Mutating a nanobody against a putative Se/S carrier protein

The target is a putative Se/S carrier protein-like domain-containing protein from Bacillota.

Target sequence: MEHYFLFAFDSPHAAISAQRLLSGCGAVVMPTLRSITASCGMSLRLRDEAIEQAKAIMRASGISPALYRLYRVEQEGKETRCNLVEF

Starting nanobody, numbered sequentially along the chain: DVQLVESGGGLVQAGGSLRVSCAASGRTSSIKIMGWFRQAPGKEREFVAAIGWGEDIRYYADSVKGRFTISRDSAKNTVYLQMNSLKPEDTAVYYCAAIVRRSRGFPDERGAYNYWGQGTQVTVSS

Folding the sequences together gives this model.
Amino acid sequence: MEHYFLFAFDSPHAAISAQRLLSGCGAVVMPTLRSITASCGMSLRLRDEAIEQAKAIMRASGISPALYRLYRVEQEGKETRCNLVEF
Amino acid sequence: DVQLVESGGGLVQAGGSLRVSCAASGRTSSIKIMGWFRQAPGKEREFVAAIGWGEDIRYYADSVKGRFTISRDSAKNTVYLQMNSLKPEDTAVYYCAAIVRRSRGFPDERGAYNYWGQGTQVTVSS
């Protein structure tokens, strides 16, 4: 079973700001999943060990929570499951 | 215009299972995402699950992960919600909804959805 955490954004400014803030957590840029209709094609992937720190940084960031979502993404064959992570 | 019709609601005991369905008709080529929301009495309509119409990407609320499975039959323009390990707090009217190509928002945002069904009642008894 393979999984990762993904921040998706509805604003390029929010994505760029988050990328800078999360650089110390090892955030890696990846393409936003196709069925998310948000306006930004940049998402940030994180490993399990960084996610609690990343949550804390995002809470403190001043970025509107309406502009981003956090998913736990699981891939099984061709099926992708995105569990919304509320924080 | 898109029309959505839910079916399959009913009464079930806690721990049980139920499958609800939503058939889409009309301008279905514009659909990007189909989703399920639910509304318990006195509460706001809350996100349950959504599925992409192009790629098979499925989204779930934290409260239902591991218990509910969303799926689709694209040939029939139908989406399903398989609800397992049901709890009394899952009791609600379940609404089908669709996001079209011109709409924006995340799959859990109620305001991103342009079309809504009339709902189907699911009641979970203890």

All structures here are predicted, and every verdict on binding is computed from them rather than measured.

What happens to predicted affinity when the binder takes E to W at position 55, R to M at 58, I to S at 99 and R to H at 104? E55 and R58 form salt bridges with target R34 and E79, while I99 and R104 graze target T37. It falls sharply, and no reliable complex emerges. Lost salt bridges may contribute, but no single mutation can be blamed.

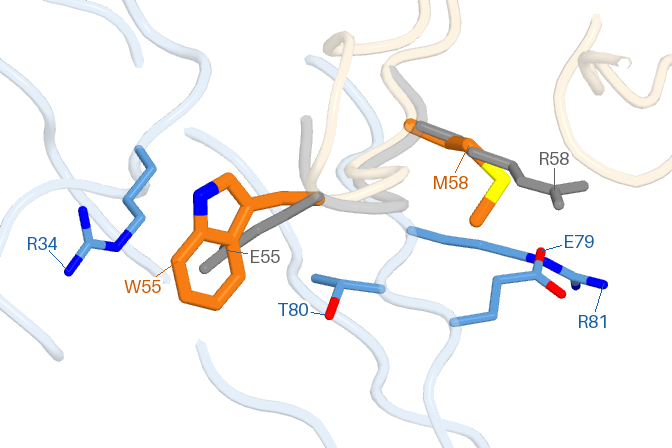
R to M at 58 and E to W at 55, overlaid on the earlier pose near target R34 and E79, with old side chains gray, new ones orange and target residues blue. Here and below, any dashes link polar atoms that lie close in one sampled model; a bond that most other predictions lack is treated as absent in the text.

Is binding impaired by R to F at position 58, beside target E79, with I to L at 99, near target T37? No, predicted binding is preserved, and the starting design remains the incumbent. F58 lies against target E79 and R81 and keeps its backbone hydrogen bonds to T80 and C82, while L99 rests on T37. The salt bridge looks replaceable.

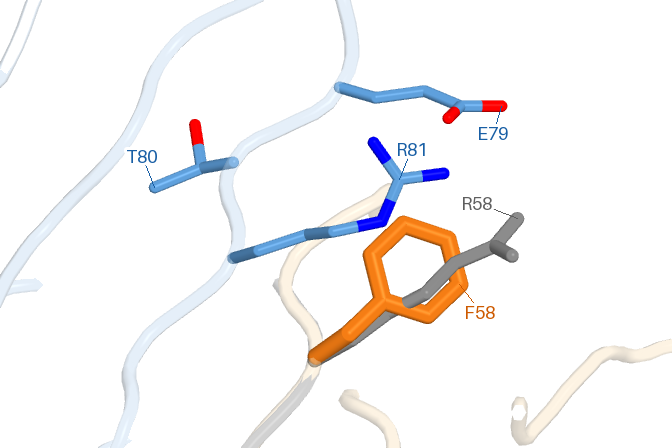
R to F at 58, beside target E79, T80 and R81.

Do R to S at position 58 and E to Q at 109 give better affinity than the incumbent has? The old residues form salt bridges with target E79 and R69. Yes, predicted affinity is better, and both mutations carry forward. S58 keeps the backbone bonds and adds a hydrogen bond to target T80's backbone, Q109 only brushes the target, and binder E55 gains a hydrogen bond to target S35. These bonds may outweigh the lost charge pairs.

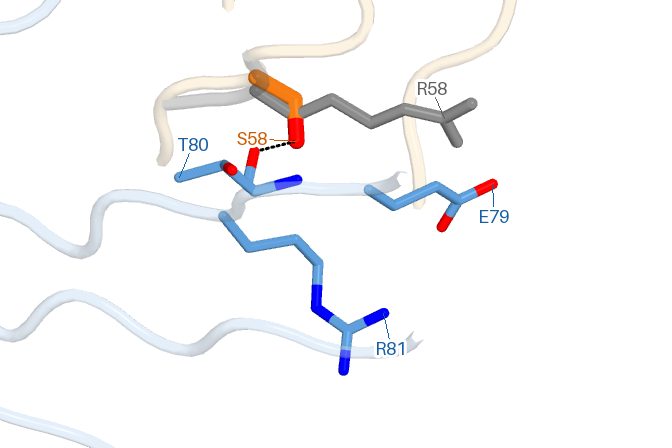
R to S at 58, beside target E79, T80 and R81.

True or false: R to I at position 104 with D to S at 108 would cost some binding. R104 hydrogen-bonds to target D10's backbone, while D108 touches target L84 and pairs with R69. True, predicted binding drops steeply, leaving no dependable pose. Either polar contact could be the important loss.

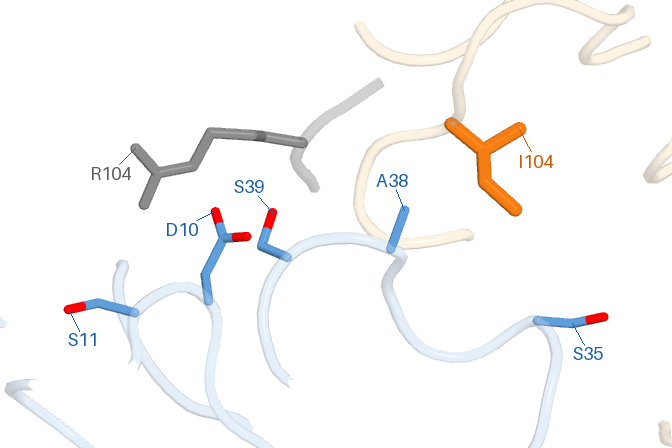
R to I at 104, overlaid on the earlier pose near target D10 and S39.

What happens if those same contacts meet other substitutions, R to S at position 104 and D to Y at 108? Predicted affinity again plunges, and the binder's placement is uncertain. Neither serine nor tyrosine at 108 offers target R69 a negative charge, a plausible common cause, although both mutants also lack R104.

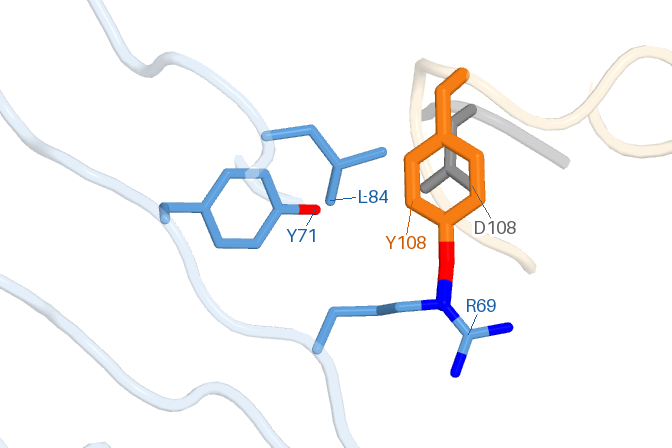
D to Y at 108, beside target R69, Y71 and L84.

Is binding impaired by I to Y at position 57 and P to L at 107, which rest against target T80 and I36 respectively? Yes, severely in the prediction, which settles on no clear arrangement. The larger side chains may not fit.

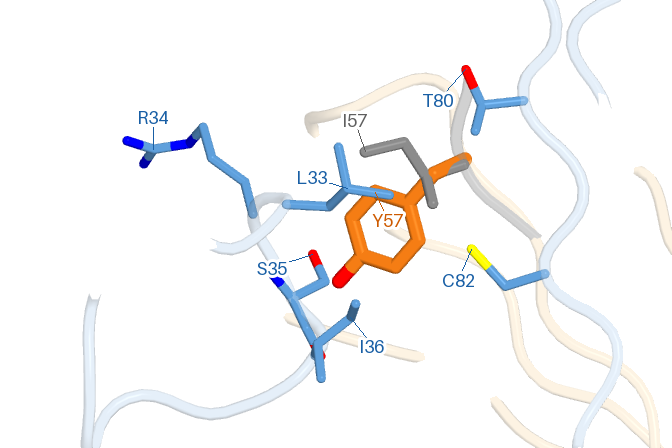
I to Y at 57, overlaid on the earlier pose near target L33, T80 and C82.

Do R to Y at position 102 and G to S at 105 improve on the incumbent? R102 skims target T37 and A38, and G105's backbone hydrogen-bonds to T37. No, modelled affinity is about equal, so neither is kept. Y102 leans on A38, S105 retains the bond, and binder E55 regains its salt bridge with target R34. Added contacts bring no evident benefit.

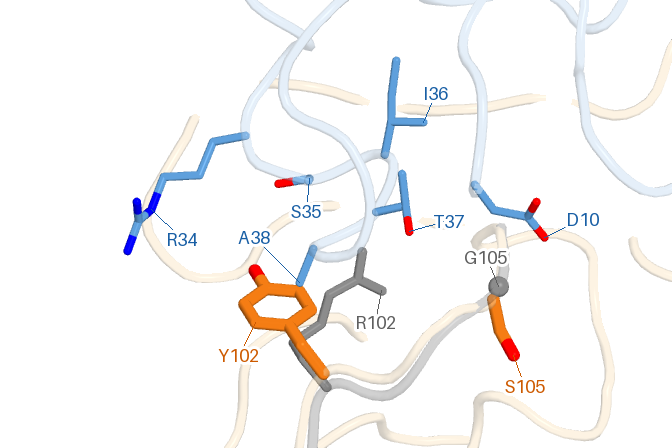
G to S at 105 and R to Y at 102, near target T37 and A38.

True or false: D to Y at position 56 with S to R at 58 would weaken binding. Both positions bond to the target's backbone, and D56 touches target E79. True, predicted binding weakens. The backbone bonds survive and R58 recovers its bridge to E79, but it sits near target R81, and binder E55 loses its bond to target S35. Repulsion between the arginines may contribute, as may Y56.

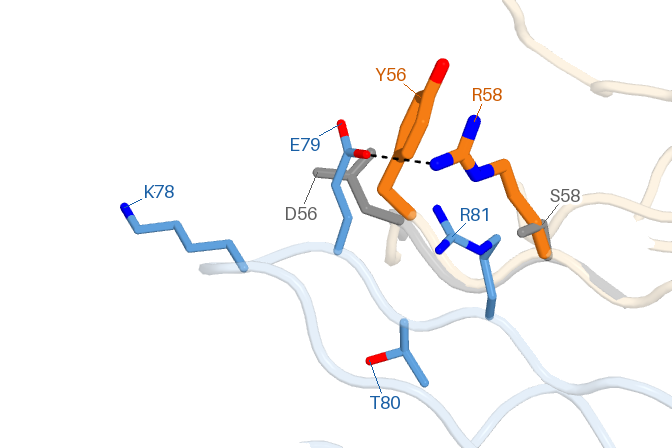
S to R at 58 and D to Y at 56, near target E79 and R81.

What happens with R to V at position 102, R to N at 104, P to W at 107 and D to F at 108? These CDR3 residues meet target T37, D10, I36 and R69 respectively. Computed affinity falls a long way, with no trustworthy structure. Bulky rings and lost polar contacts could both unsettle the loop.

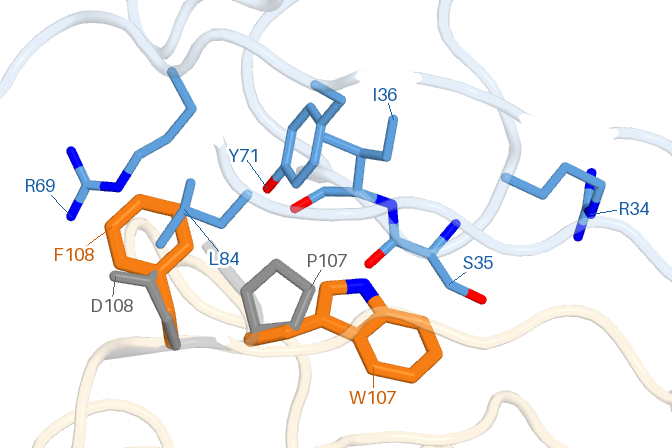
P to W at 107 and D to F at 108, overlaid on the earlier pose near target I36 and R69.

Is binding impaired by E to G at position 55 and P to R at 107? E55 hydrogen-bonds to target S35, and P107 sits against target I36. Yes, predicted binding is badly impaired, and the pose is unresolved. Proline's rigidity may help shape CDR3, though its role is not isolated.

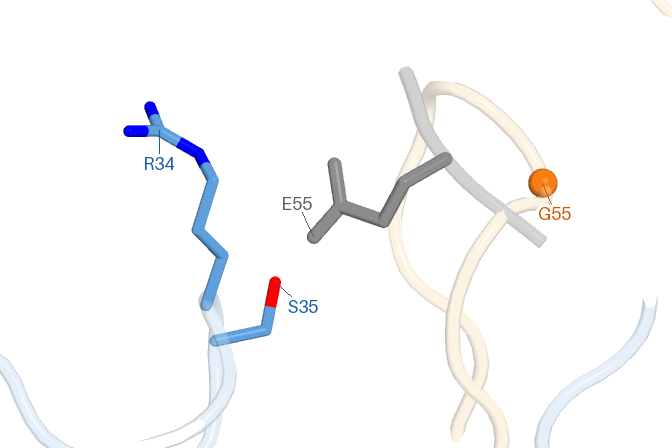
E to G at 55, overlaid on the earlier pose near target R34 and S35.

Do D to N at position 56 and F to R at 106 give better affinity? D56 touches target E79, while F106 nestles among target A8, F9, D10, I36, T37, L67, Y68 and R69. No, predicted affinity is far poorer. N56 keeps its contacts. R106 forms a salt bridge with D10, but abandons much of the pocket and approaches the positive R69, making it the likelier culprit.

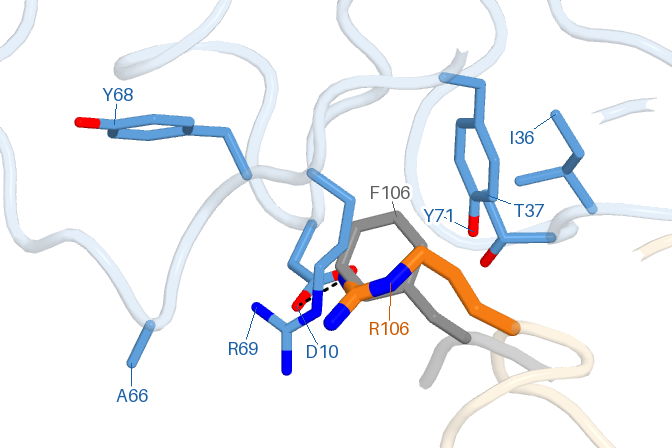
F to R at 106, among target D10, I36, Y68 and R69.

True or false: K to L at position 32, I to L at 33, Y to F at 59 and I to K at 99 would cost binding. K32 and I99 have no lasting contacts, I33 touches target S35, and Y59 lies against target S35, I36 and C82, hydrogen-bonding to I36's backbone. False; the mutant gains predicted binding and becomes the incumbent. F59 loses that bond but adds contact with target Y71, L32 meets S35 as L33 eases away, and K99 stays unengaged. Binder I57 also packs more widely, so better nonpolar packing may explain the gain.

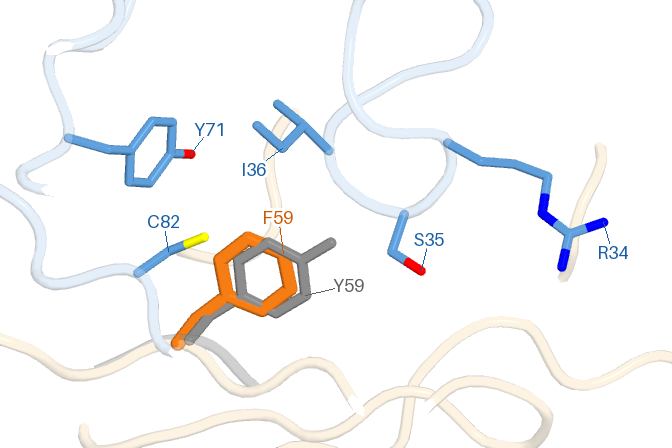
Y to F at 59, among target S35, I36, Y71 and C82.

What happens with D to H at position 56, I to S at 57, S to Q at 58 and D to R at 108? The first three line the target's strand around T80, and D108 pairs with target R69. Predicted affinity falls heavily, without a credible pose. Reduced packing at 57 and a positive charge facing R69 are both suspects.

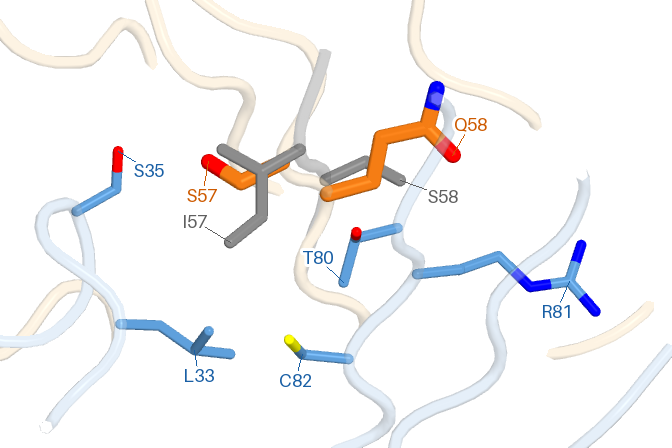
I to S at 57 and S to Q at 58, overlaid on the earlier pose near target T80 and C82.

Is binding impaired by S to K at position 58 and G to A at 105? S58's backbone bonds to target T80 and C82, and G105 grazes target D10 and I36. No, modelled binding is preserved, and the incumbent stays. K58 keeps those bonds and bridges to target E79, while A105 makes only light contact. Again, that bridge seems to offer little.

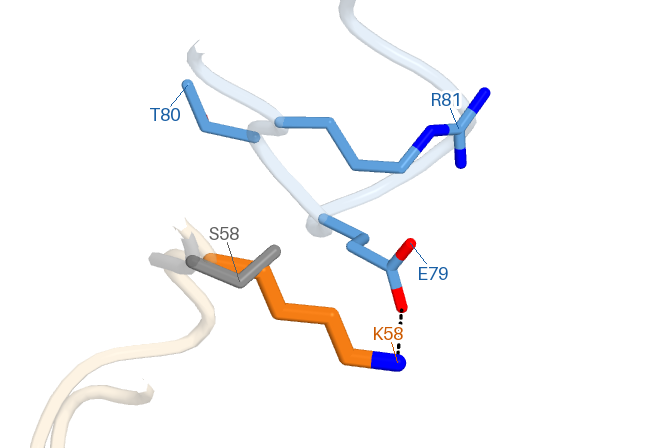
S to K at 58, beside target E79, T80 and R81.

Do G to D at position 52 and V to L at 100, neither in steady contact with the target, give better affinity? Yes, predicted affinity is better, and both are kept. D52 touches and hydrogen-bonds to target S35, which binder E55 and I57 release. L100 makes no lasting contact, so D52 is the likelier contributor, though it is not tested alone.

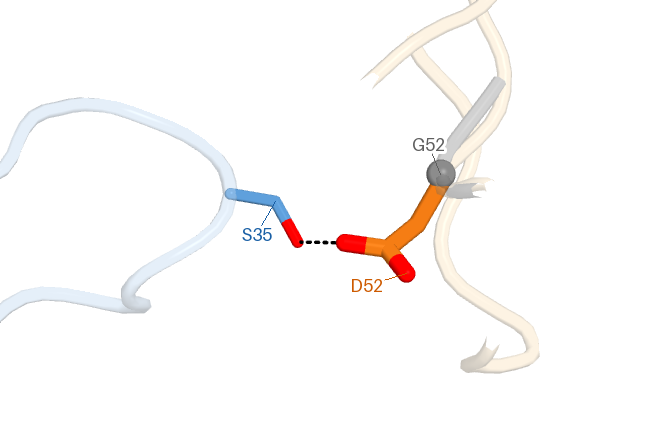
G to D at 52, beside target S35.

True or false: D to N at position 56, S to D at 58, F to Y at 59 and P to A at 107 would cost binding. D56 and S58 bond to the target's backbone, while F59 and P107 both touch target I36. True, some predicted binding is lost. The backbone bonds persist and Y59 adds hydrogen bonds to target S35 and I36, but A107 scarcely reaches I36. Looser packing, or the cost of burying a hydroxyl, may be responsible.

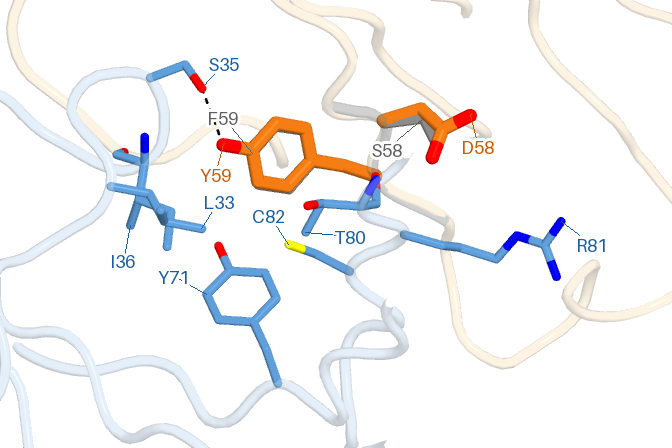
F to Y at 59 and S to D at 58, near target S35, I36 and T80.

The best design, predicted to bind far better than the start, carries L32, L33, D52, S58, F59, K99, L100 and Q109: DVQLVESGGGLVQAGGSLRVSCAASGRTSSILLMGWFRQAPGKEREFVAAIDWGEDISFYADSVKGRFTISRDSAKNTVYLQMNSLKPEDTAVYYCAAKLRRSRGFPDQRGAYNYWGQGTQVTVSS

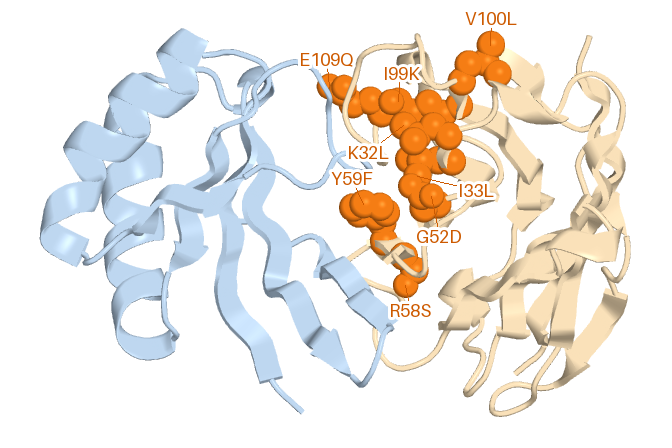
The final complex, with the target pale blue, the binder pale orange and side chains that differ from the start as orange spheres.

What, then, does this target want? The predictions favor a binder whose backbone at 56, 58 and 60 pairs with target T80, C82 and L84. Serine suffices at 58, with no need for a salt bridge. Nearby, they favor nonpolar packing from binder I57 and F59, and a hydrogen-bond partner for target S35, such as D52.

In CDR3, they favor an aromatic F106 in the pocket, P107 against target I36, and an acidic D108 facing target R69. They argue against positive charge at 106 and against replacing binder I57, R104, P107 or D108. Since every mutant combines mutations, each of these preferences remains an inference.